# Fitting a minibinder to an NTF2 domain

A phenylalanine on one of the target's strands marked this site, sharing backbone hydrogen bonds with the starting binder beside a stretch of helical surface. The target was an NTF2 domain-containing protein from Pentapetalae, possibly just one domain of it, and the binder was 80 residues long. All structures and binding changes here were computed, not measured at the bench.

Target: MALQTAAPPTTPSAEMVGNAFVEQYYHILHQSPELVYRFYQESSVISRPDSNGVMTSVTTMKGINEKILSLNFKEFKAEIKTADAQKSHKEGVTVLVTGCLTGKDNLRRKFAQSFFLAPQDNGFFVLNDVFRYVEDREPLEPHPVNGVDDAVAVAVTSEPGKIIAKEM

Starting binder: ERYFFRSKDGKYFFFLSYYDEKGVYYFLLLSSEGESNFIVAYPESLEEEVEKVFAKYEDDEEARKLYREVKRVLRRLRRR

The two are predicted to dock like this:
């Protein structure tokens, strides 16, 4: 059966892979967070801040699943601001995402998340995943905060988390 | 346009999307053991790439049933 006459490149670029990954990852995180751990493998390592803001690392698929579910992404709305990807070592793809999470307090927290997509026989999996909240230079607004000075969101009013990919 | 498929036993999930600005599809086959097969494919190679991924599970009846449903959609997406 004849298809289109144009001959595309044989391998999609790292930019295509990274942007598509970001769209799919955050879509699943919003819609079905219980499936997100399936992007990873036993050797994968993820890092997340704990309740004190200290970065901790978790490995194994079971450990990763437990950590992701504990973060209650259903209660957060995520908006992706940027996504950048580069071809990296051994045909892997490094991906950097920036965006904002809005929690129950309707307070927006900026975040950055870095992924390394490692090749496998067919496609990619997430080998490394580092997420952290980032501070920006915005002036502090005079409002009644409860004294939180770190990455923990303070809820005022918000919908459960929704993820909107900005980069495609 | 997005497509979502799951096997009756819940062991397999297949996601397929068209990335219009780049003219490519991307798909993901997730198994219960966490094997992720995230693949970006041009339209003319989509059926072949999906077949390669499902070949790993050819001995699993539920995966074969899922693949059959996926193939029906791939045939509808094929353009003239």
């Amino acid at each position: 059966m004849a298809l289109q006459t144009a001959a595309p490149p044989t391998t999609p670029s790292a930019e295509m892979v990274g942007n598509a990954f970001v769209e799919q990852y955050y879509h699943i995180l919003h819609q079905s967070p219980e499936l997100v751990y399936r992007f990873y493998q036993e050797s994968s390592v993820i890092s997340r801040p704990d309740s004190n803001g200290v970065m901790t690392s978790v490995t194994t698929m079971k450990g990763i699943n437990e950590k992701i579910l504990s973060l209650n992404f259903k209660e957060f709305k995520a908006e992706i601001k940027t996504a950048d990807a580069q071809k990296s070592h051994k045909e892997g793809v490094t991906v950097l995402v920036t965006g904002c999470l809005t929690g129950k307090d309707n307070l927006r927290r900026k975040f950055a998340q870095s992924f390394f997509l490692a090749p496998q026989d067919n496609g990619f999996f997430v080998l490394n995943d580092v997420f952290r909240y980032v501070e920006d230079r915005e002036p502090l607004e005079p409002h009644p905060v409860n004294g939180v000075d770190d990455a923990v969101a303070v809820a005022v009013t918000s919908e459960p988390g929704k993820i909107i990919a900005k980069e495609m | 346009e997005r497509y979502f498929f799951r096997s009756k036993d819940g062991k397999y999930f297949f996601f397929l999307s068209y990335y219009d600005e780049k003219g490519v599809y991307y798909f993901l086959l997730l198994s219960s053991e966490g094997e992720s097969n995230f693949i970006v494919a041009y339209p003319e190679s989509l059926e072949e790439e999906v077949e390669k991924v499902f070949a790993k599970y050819e001995d699993d009846e539920e995966a074969r049933k899922l693949y059959r449903e996926v193939k029906r959609v791939l045939r509808r997406l094929r353009r003239r």

Every mutation was made in the binder, and each mutant was built on the running best and compared with it.

## The fourth strand and its flanking loops

If tested, V40D was predicted to come out far behind the running best. The binder's V40, on its fourth strand, had packed against the target's P12 and V17. The mutant could not be placed reliably, but burying a carboxylate against two nonpolar side chains would plausibly be costly.

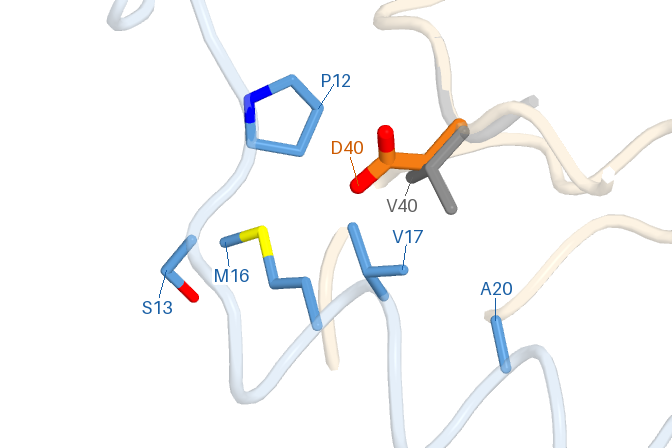
V40D laid onto the earlier pose near P12, M16 and V17, with the old side chain gray, the new one orange and target residues blue. The close-ups each come from a single predicted structure, whose polar contacts are dashed; the discussion ignores those that don't recur across predictions.

Predicted binding after E35D was about the same. This loop glutamate had no consistent partner, and aspartate only grazed the target's R38, so shortening the acid apparently changed little.

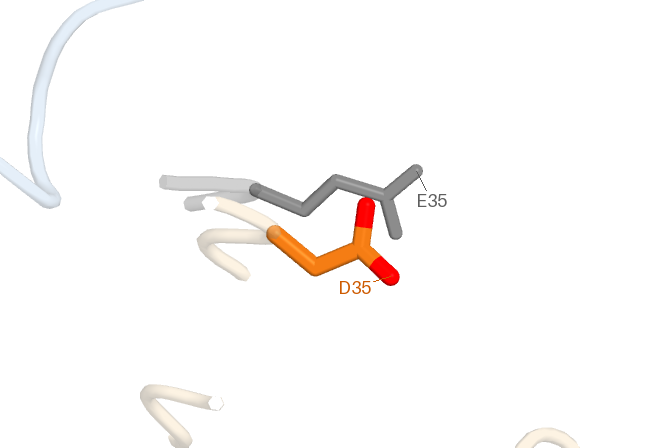
E35D, with no target residue close enough to be drawn.

After E35L, the model showed a loss in affinity and no dependable pose. Since E35 had no regular contact to lose, the contacts did not explain this. The loop may simply have preferred a charged side chain.

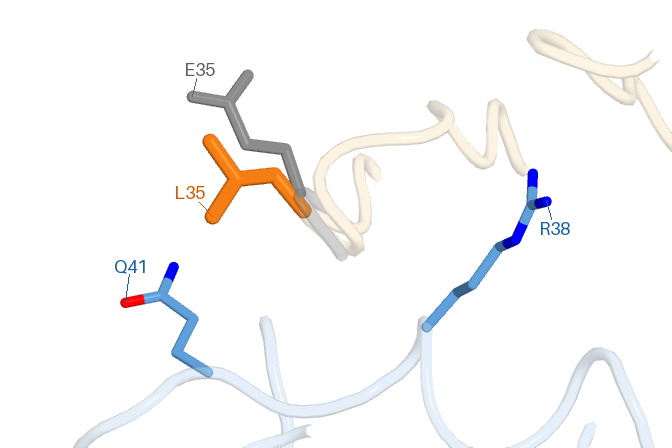
E35L with the target's R38 and Q41.

For F38S, predicted binding deteriorated sharply. The binder's F38 had packed against the target's A20, F21 and Q24 while its backbone paired with F124, the phenylalanine marking the site. The serine mutant's position was uncertain. Serine could offer the same backbone groups but probably left the ring's space empty.

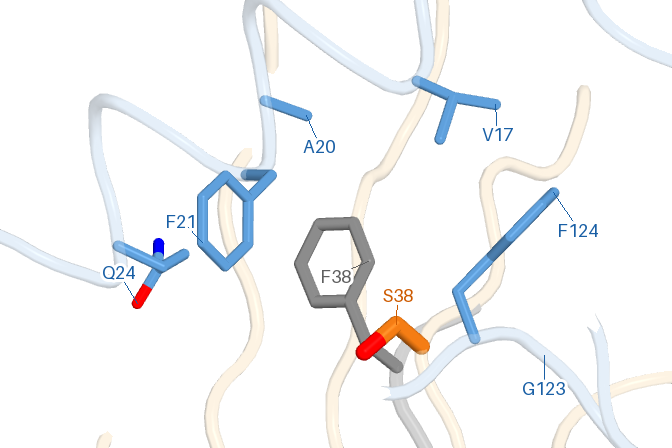
F38S among the target's A20, F21, Q24 and F124.

With Y42T included, the binder was expected to underperform the running best. Y42, in the loop after the fourth strand, had rested on the target's P9, and the mutant found no convincing pose. Aromatic rings stack well on proline, which a small, branched threonine could hardly imitate.

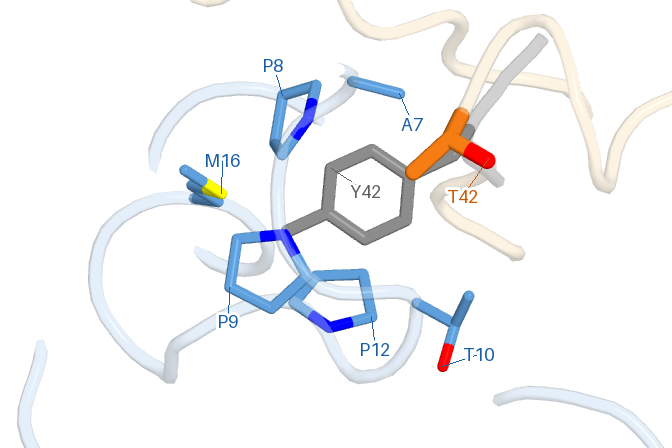
Y42T near the target's P8, P9 and P12.

## The face against the target's first helix

The predicted effect of Y26A was much stronger binding. On the third strand, Y26 had packed against the target's A20, E23 and Q24 and hydrogen bonded to E23. Alanine gave that up, but its backbone bonded to Q24, and the binder's N37 gained a hydrogen bond to the target's N122 backbone. The bulky ring may have been holding the sheet away from the helix. Y26A was carried forward.

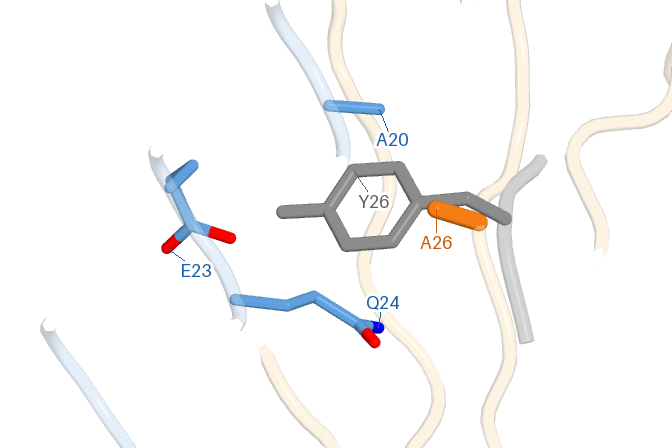
Y26A facing the target's A20, E23 and Q24.

F27A came out roughly level with the running best in the prediction. F27 had only brushed the target's Q24, and alanine made no lasting contact. The binder's Y42 picked up T11, while its I39 and V53 lost their packing on N122. The ring seemed to matter little at the interface, and the mutation was not kept.

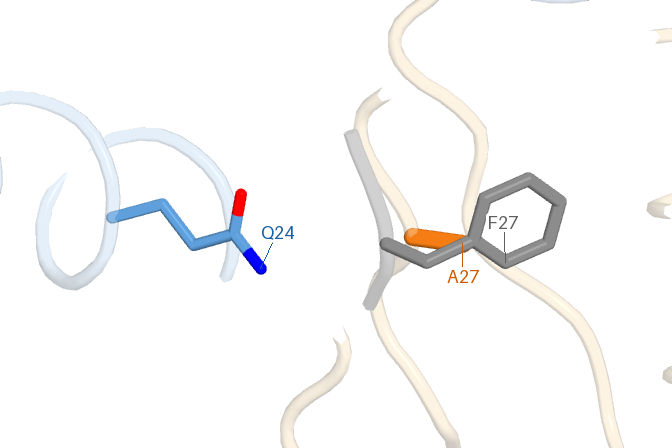
F27A with the target's Q24.

Modelled binding after K22Y was stronger. The loop lysine had formed a salt bridge with the target's E15 and packed on M16. Tyrosine kept M16 and added packing and a hydrogen bond with N19, although the binder's Y42 lost P8. A ring with a polar tip seemed to suit this mixed surface better than a flexible charge. K22Y joined the running best.

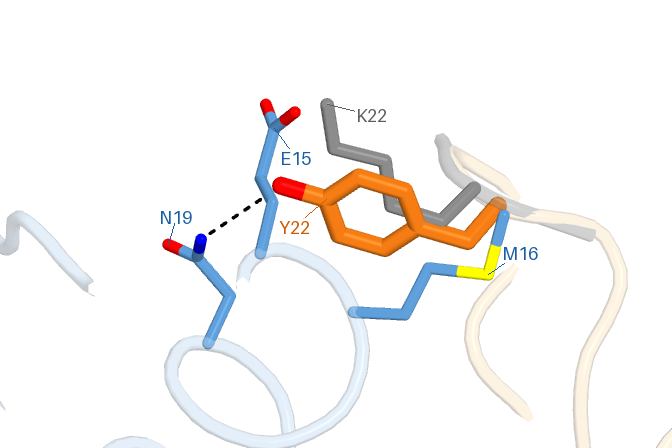
K22Y beside the target's E15, M16 and N19.

## Loops and edges of the sheet

After Y42L, the binder showed a large predicted loss in affinity. Y42 had by then been packing on the target's P12, whereas leucine merely skimmed P9. A new hydrogen bond from the binder's Y22 to E15 did not compensate. Together with the threonine result, this suggested that the prolines needed a broad, flat partner and that hydrophobicity alone was insufficient.

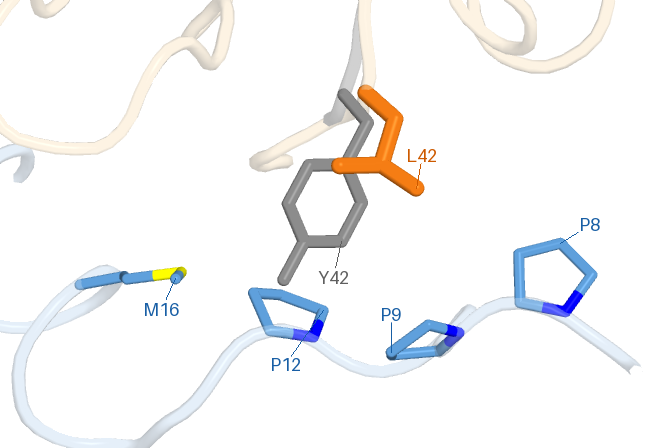
Y42L near the target's P8, P9, P12 and M16.

For Y22K with E35L, computed binding deteriorated greatly. Lysine regained the E15 salt bridge but gave up N19. Position 35 traded faint contacts with Q41 and Q120 for equally faint ones with R38 and Q41. The binder's F15 also lost the target's L35, and S36 lost its bond to the R38 backbone. Earlier comparisons had disfavored both K22 and L35 in the binder, so both may have contributed.

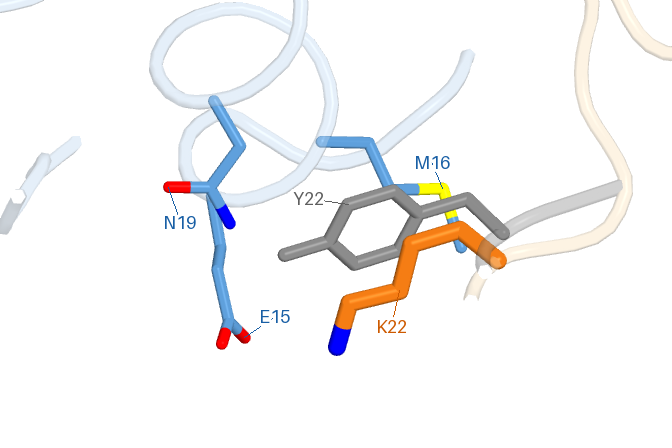
Y22K with the target's E15, M16 and N19.

Carrying V40Y, the binder was predicted to fall far short of the running best. Valine's packing on P12 and V17 gave way to a complex that could not be modelled with confidence. Tyrosine was probably too large, just as aspartate had been too polar, pointing to a snug, nonpolar niche.

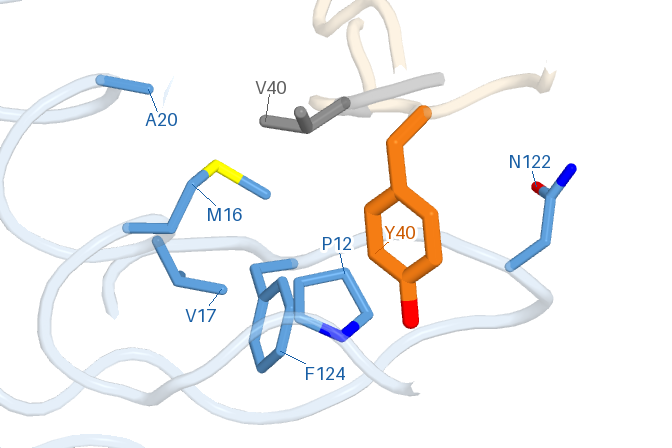
V40Y among the target's P12, V17, N122 and F124.

The modelled effect of Y19V was neither stronger nor weaker binding. On the second strand, Y19 had packed on the target's A20 and E23, while valine reached only A20. Elsewhere, the binder's Y22 bonded to E15, the S31 backbone bonded to R38 and F38 met F39, while F13 lost R38. These shifts may have balanced out, and Y19 stayed.

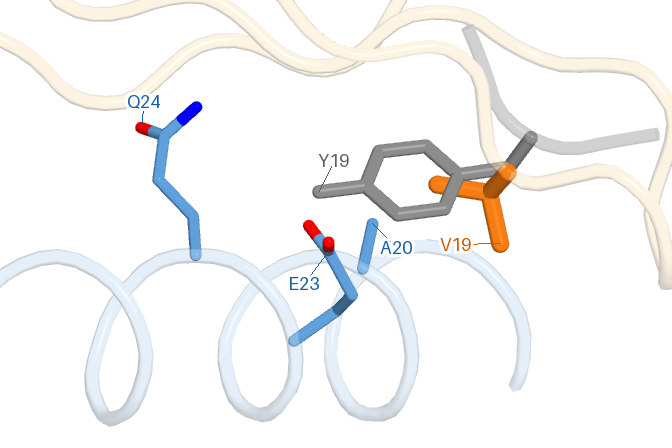
Y19V facing the target's A20, E23 and Q24.

## Around the target's Q120 to F124

If tested, K56L was expected to finish about even with the running best. Both lysine and leucine, on the binder's first helix, made only glancing contact with the target's N122. The position was probably too peripheral for its charge to matter.

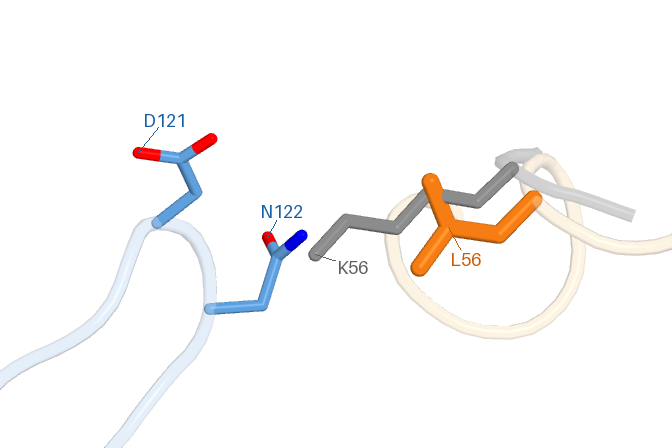
K56L near the target's D121 and N122.

Predicted binding after S36E was much weaker. The loop serine had hydrogen bonded to the target's R38 backbone, and its own backbone had bonded to Q120. Glutamate kept the Q120 bond and packed on R38 and F39, but lost the other bond and formed no salt bridge. A short hydroxyl donor evidently fitted where a long acid could not donate to a backbone carbonyl.

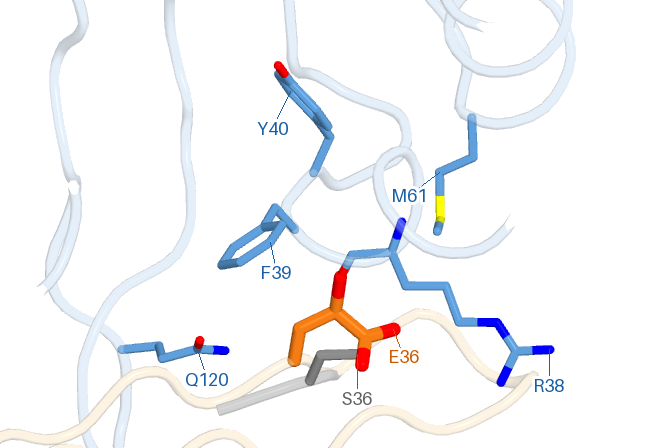
S36E beside the target's R38, F39 and Q120.

After F38L with Y42Q, the model showed a steep drop in affinity. Leucine kept the backbone pairing with F124 and the packing on F21, but lost packing on A20, Q24 and F124. Glutamine exchanged packing on P12 for a bond to the T10 backbone. The binder's R2 and F15 also shifted, away from H27, I28 and L35 and toward E23 and Q24. The blame could not be divided, though the result matched earlier losses on removing either ring.

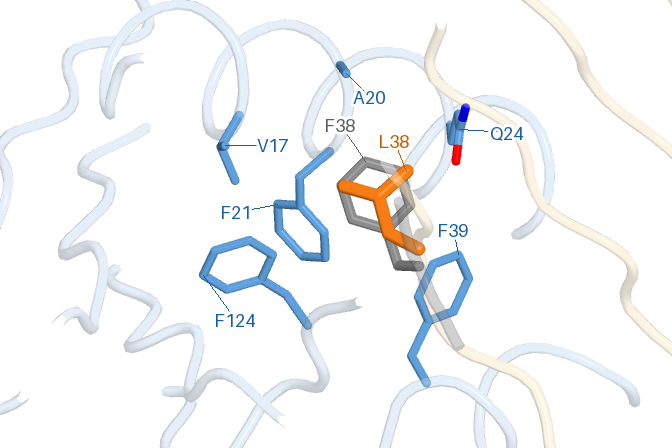
F38L among the target's A20, F21, Q24 and F124.

## The second and third strands

For Y19F with N37S, predicted binding improved over the running best. Phenylalanine kept tyrosine's packing on A20 and E23. On the fourth strand, serine gave up asparagine's bond to the N122 backbone and only lightly touched Q120 and N122, while the binder's Y22 gained a bond to E15. The contacts offered no clear explanation, and neither mutation was tried alone. Both were carried forward.

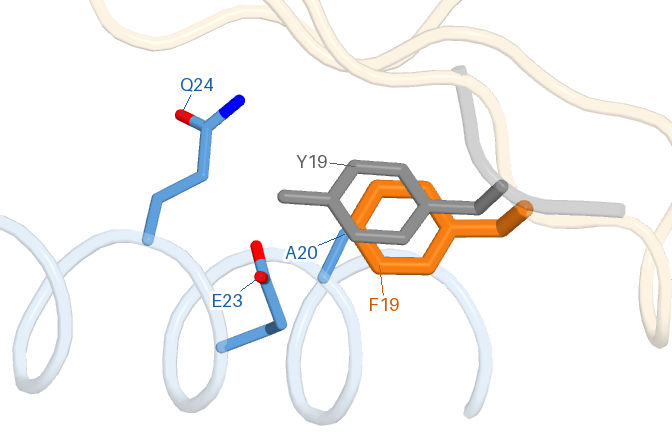
Y19F facing the target's A20, E23 and Q24.

With F19D included, the binder was expected to underperform badly. Aspartate replaced the packing on A20 and E23 with a hydrogen bond to the target's N19, and the binder's V24 gained contact with M16. Since valine had been tolerated here, the likely trouble was less the missing ring than a negative charge beside nonpolar A20 and acidic E23.

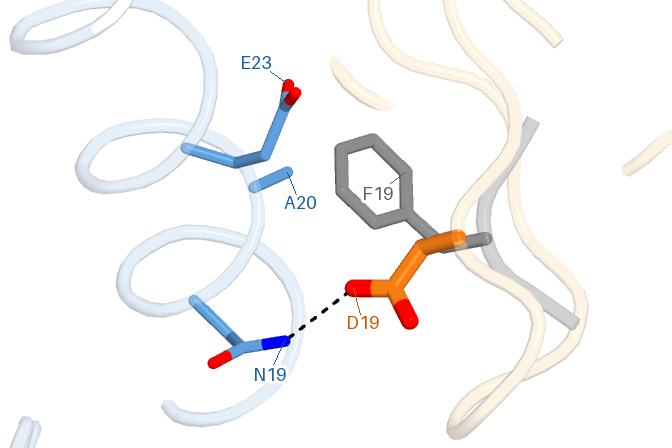
F19D with the target's N19, A20 and E23.

The predicted effect of S31V was stronger binding. Serine and valine, on the third strand, both made only marginal contact with the target's R38, but the binder's F13 gained packing on I28 and E35 on Q120. Valine favors strand conformations and may have steadied the sheet, an indirect effect the contacts could not confirm. S31V was kept.

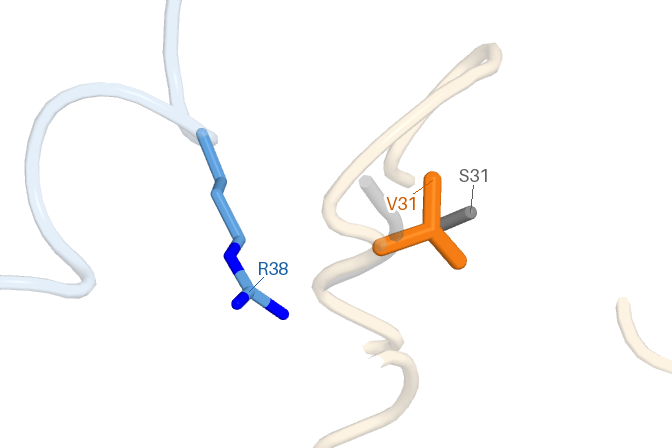
S31V near the target's R38, with the old binder laid onto the new pose.

## What the target favored

That mutant was the overall best, carrying Y19F, K22Y, Y26A, S31V and N37S. It had a confidently modelled interface and was predicted to bind far better than the start.

Final binder: ERYFFRSKDGKYFFFLSYFDEYGVYAFLLLVSEGESSFIVAYPESLEEEVEKVFAKYEDDEEARKLYREVKRVLRRLRRR

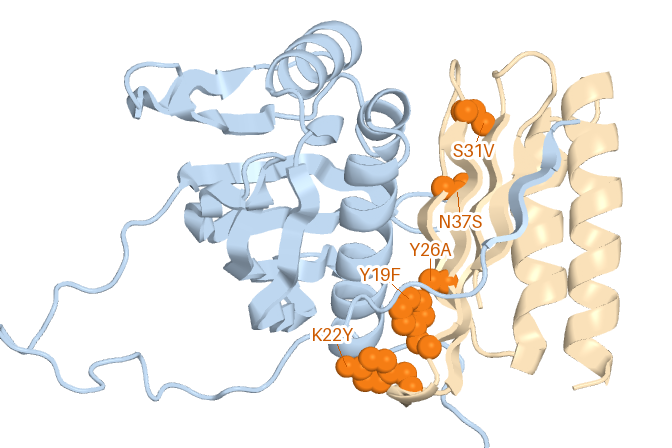
The whole final complex, with the target pale blue, the binder pale orange and side chains that differ from the start as orange spheres.

In this model, the binder's first strand also paired with the target's C-terminal tail, through backbone bonds from R2, F4, R6 and K8 to K162, I164, K166 and M168. No mutation probed those positions, so their contribution remained unknown.

The predictions favored a sheet lying close against the target's first helix, with a small residue at binder position 26. They favored phenylalanine at 38 against A20, F21 and F124, a compact hydrophobe at 40 against P12 and V17, and tyrosine at 42 against the prolines. Position 36 suited a short hydrogen bond donor, 22 a tyrosine reaching M16 and N19, 19 an uncharged, largely nonpolar side chain, and 31 a valine. They argued against acids at 19, 36 and 40, bulk at 26 and 40, leucine at 35, and giving up the rings at 38 and 42.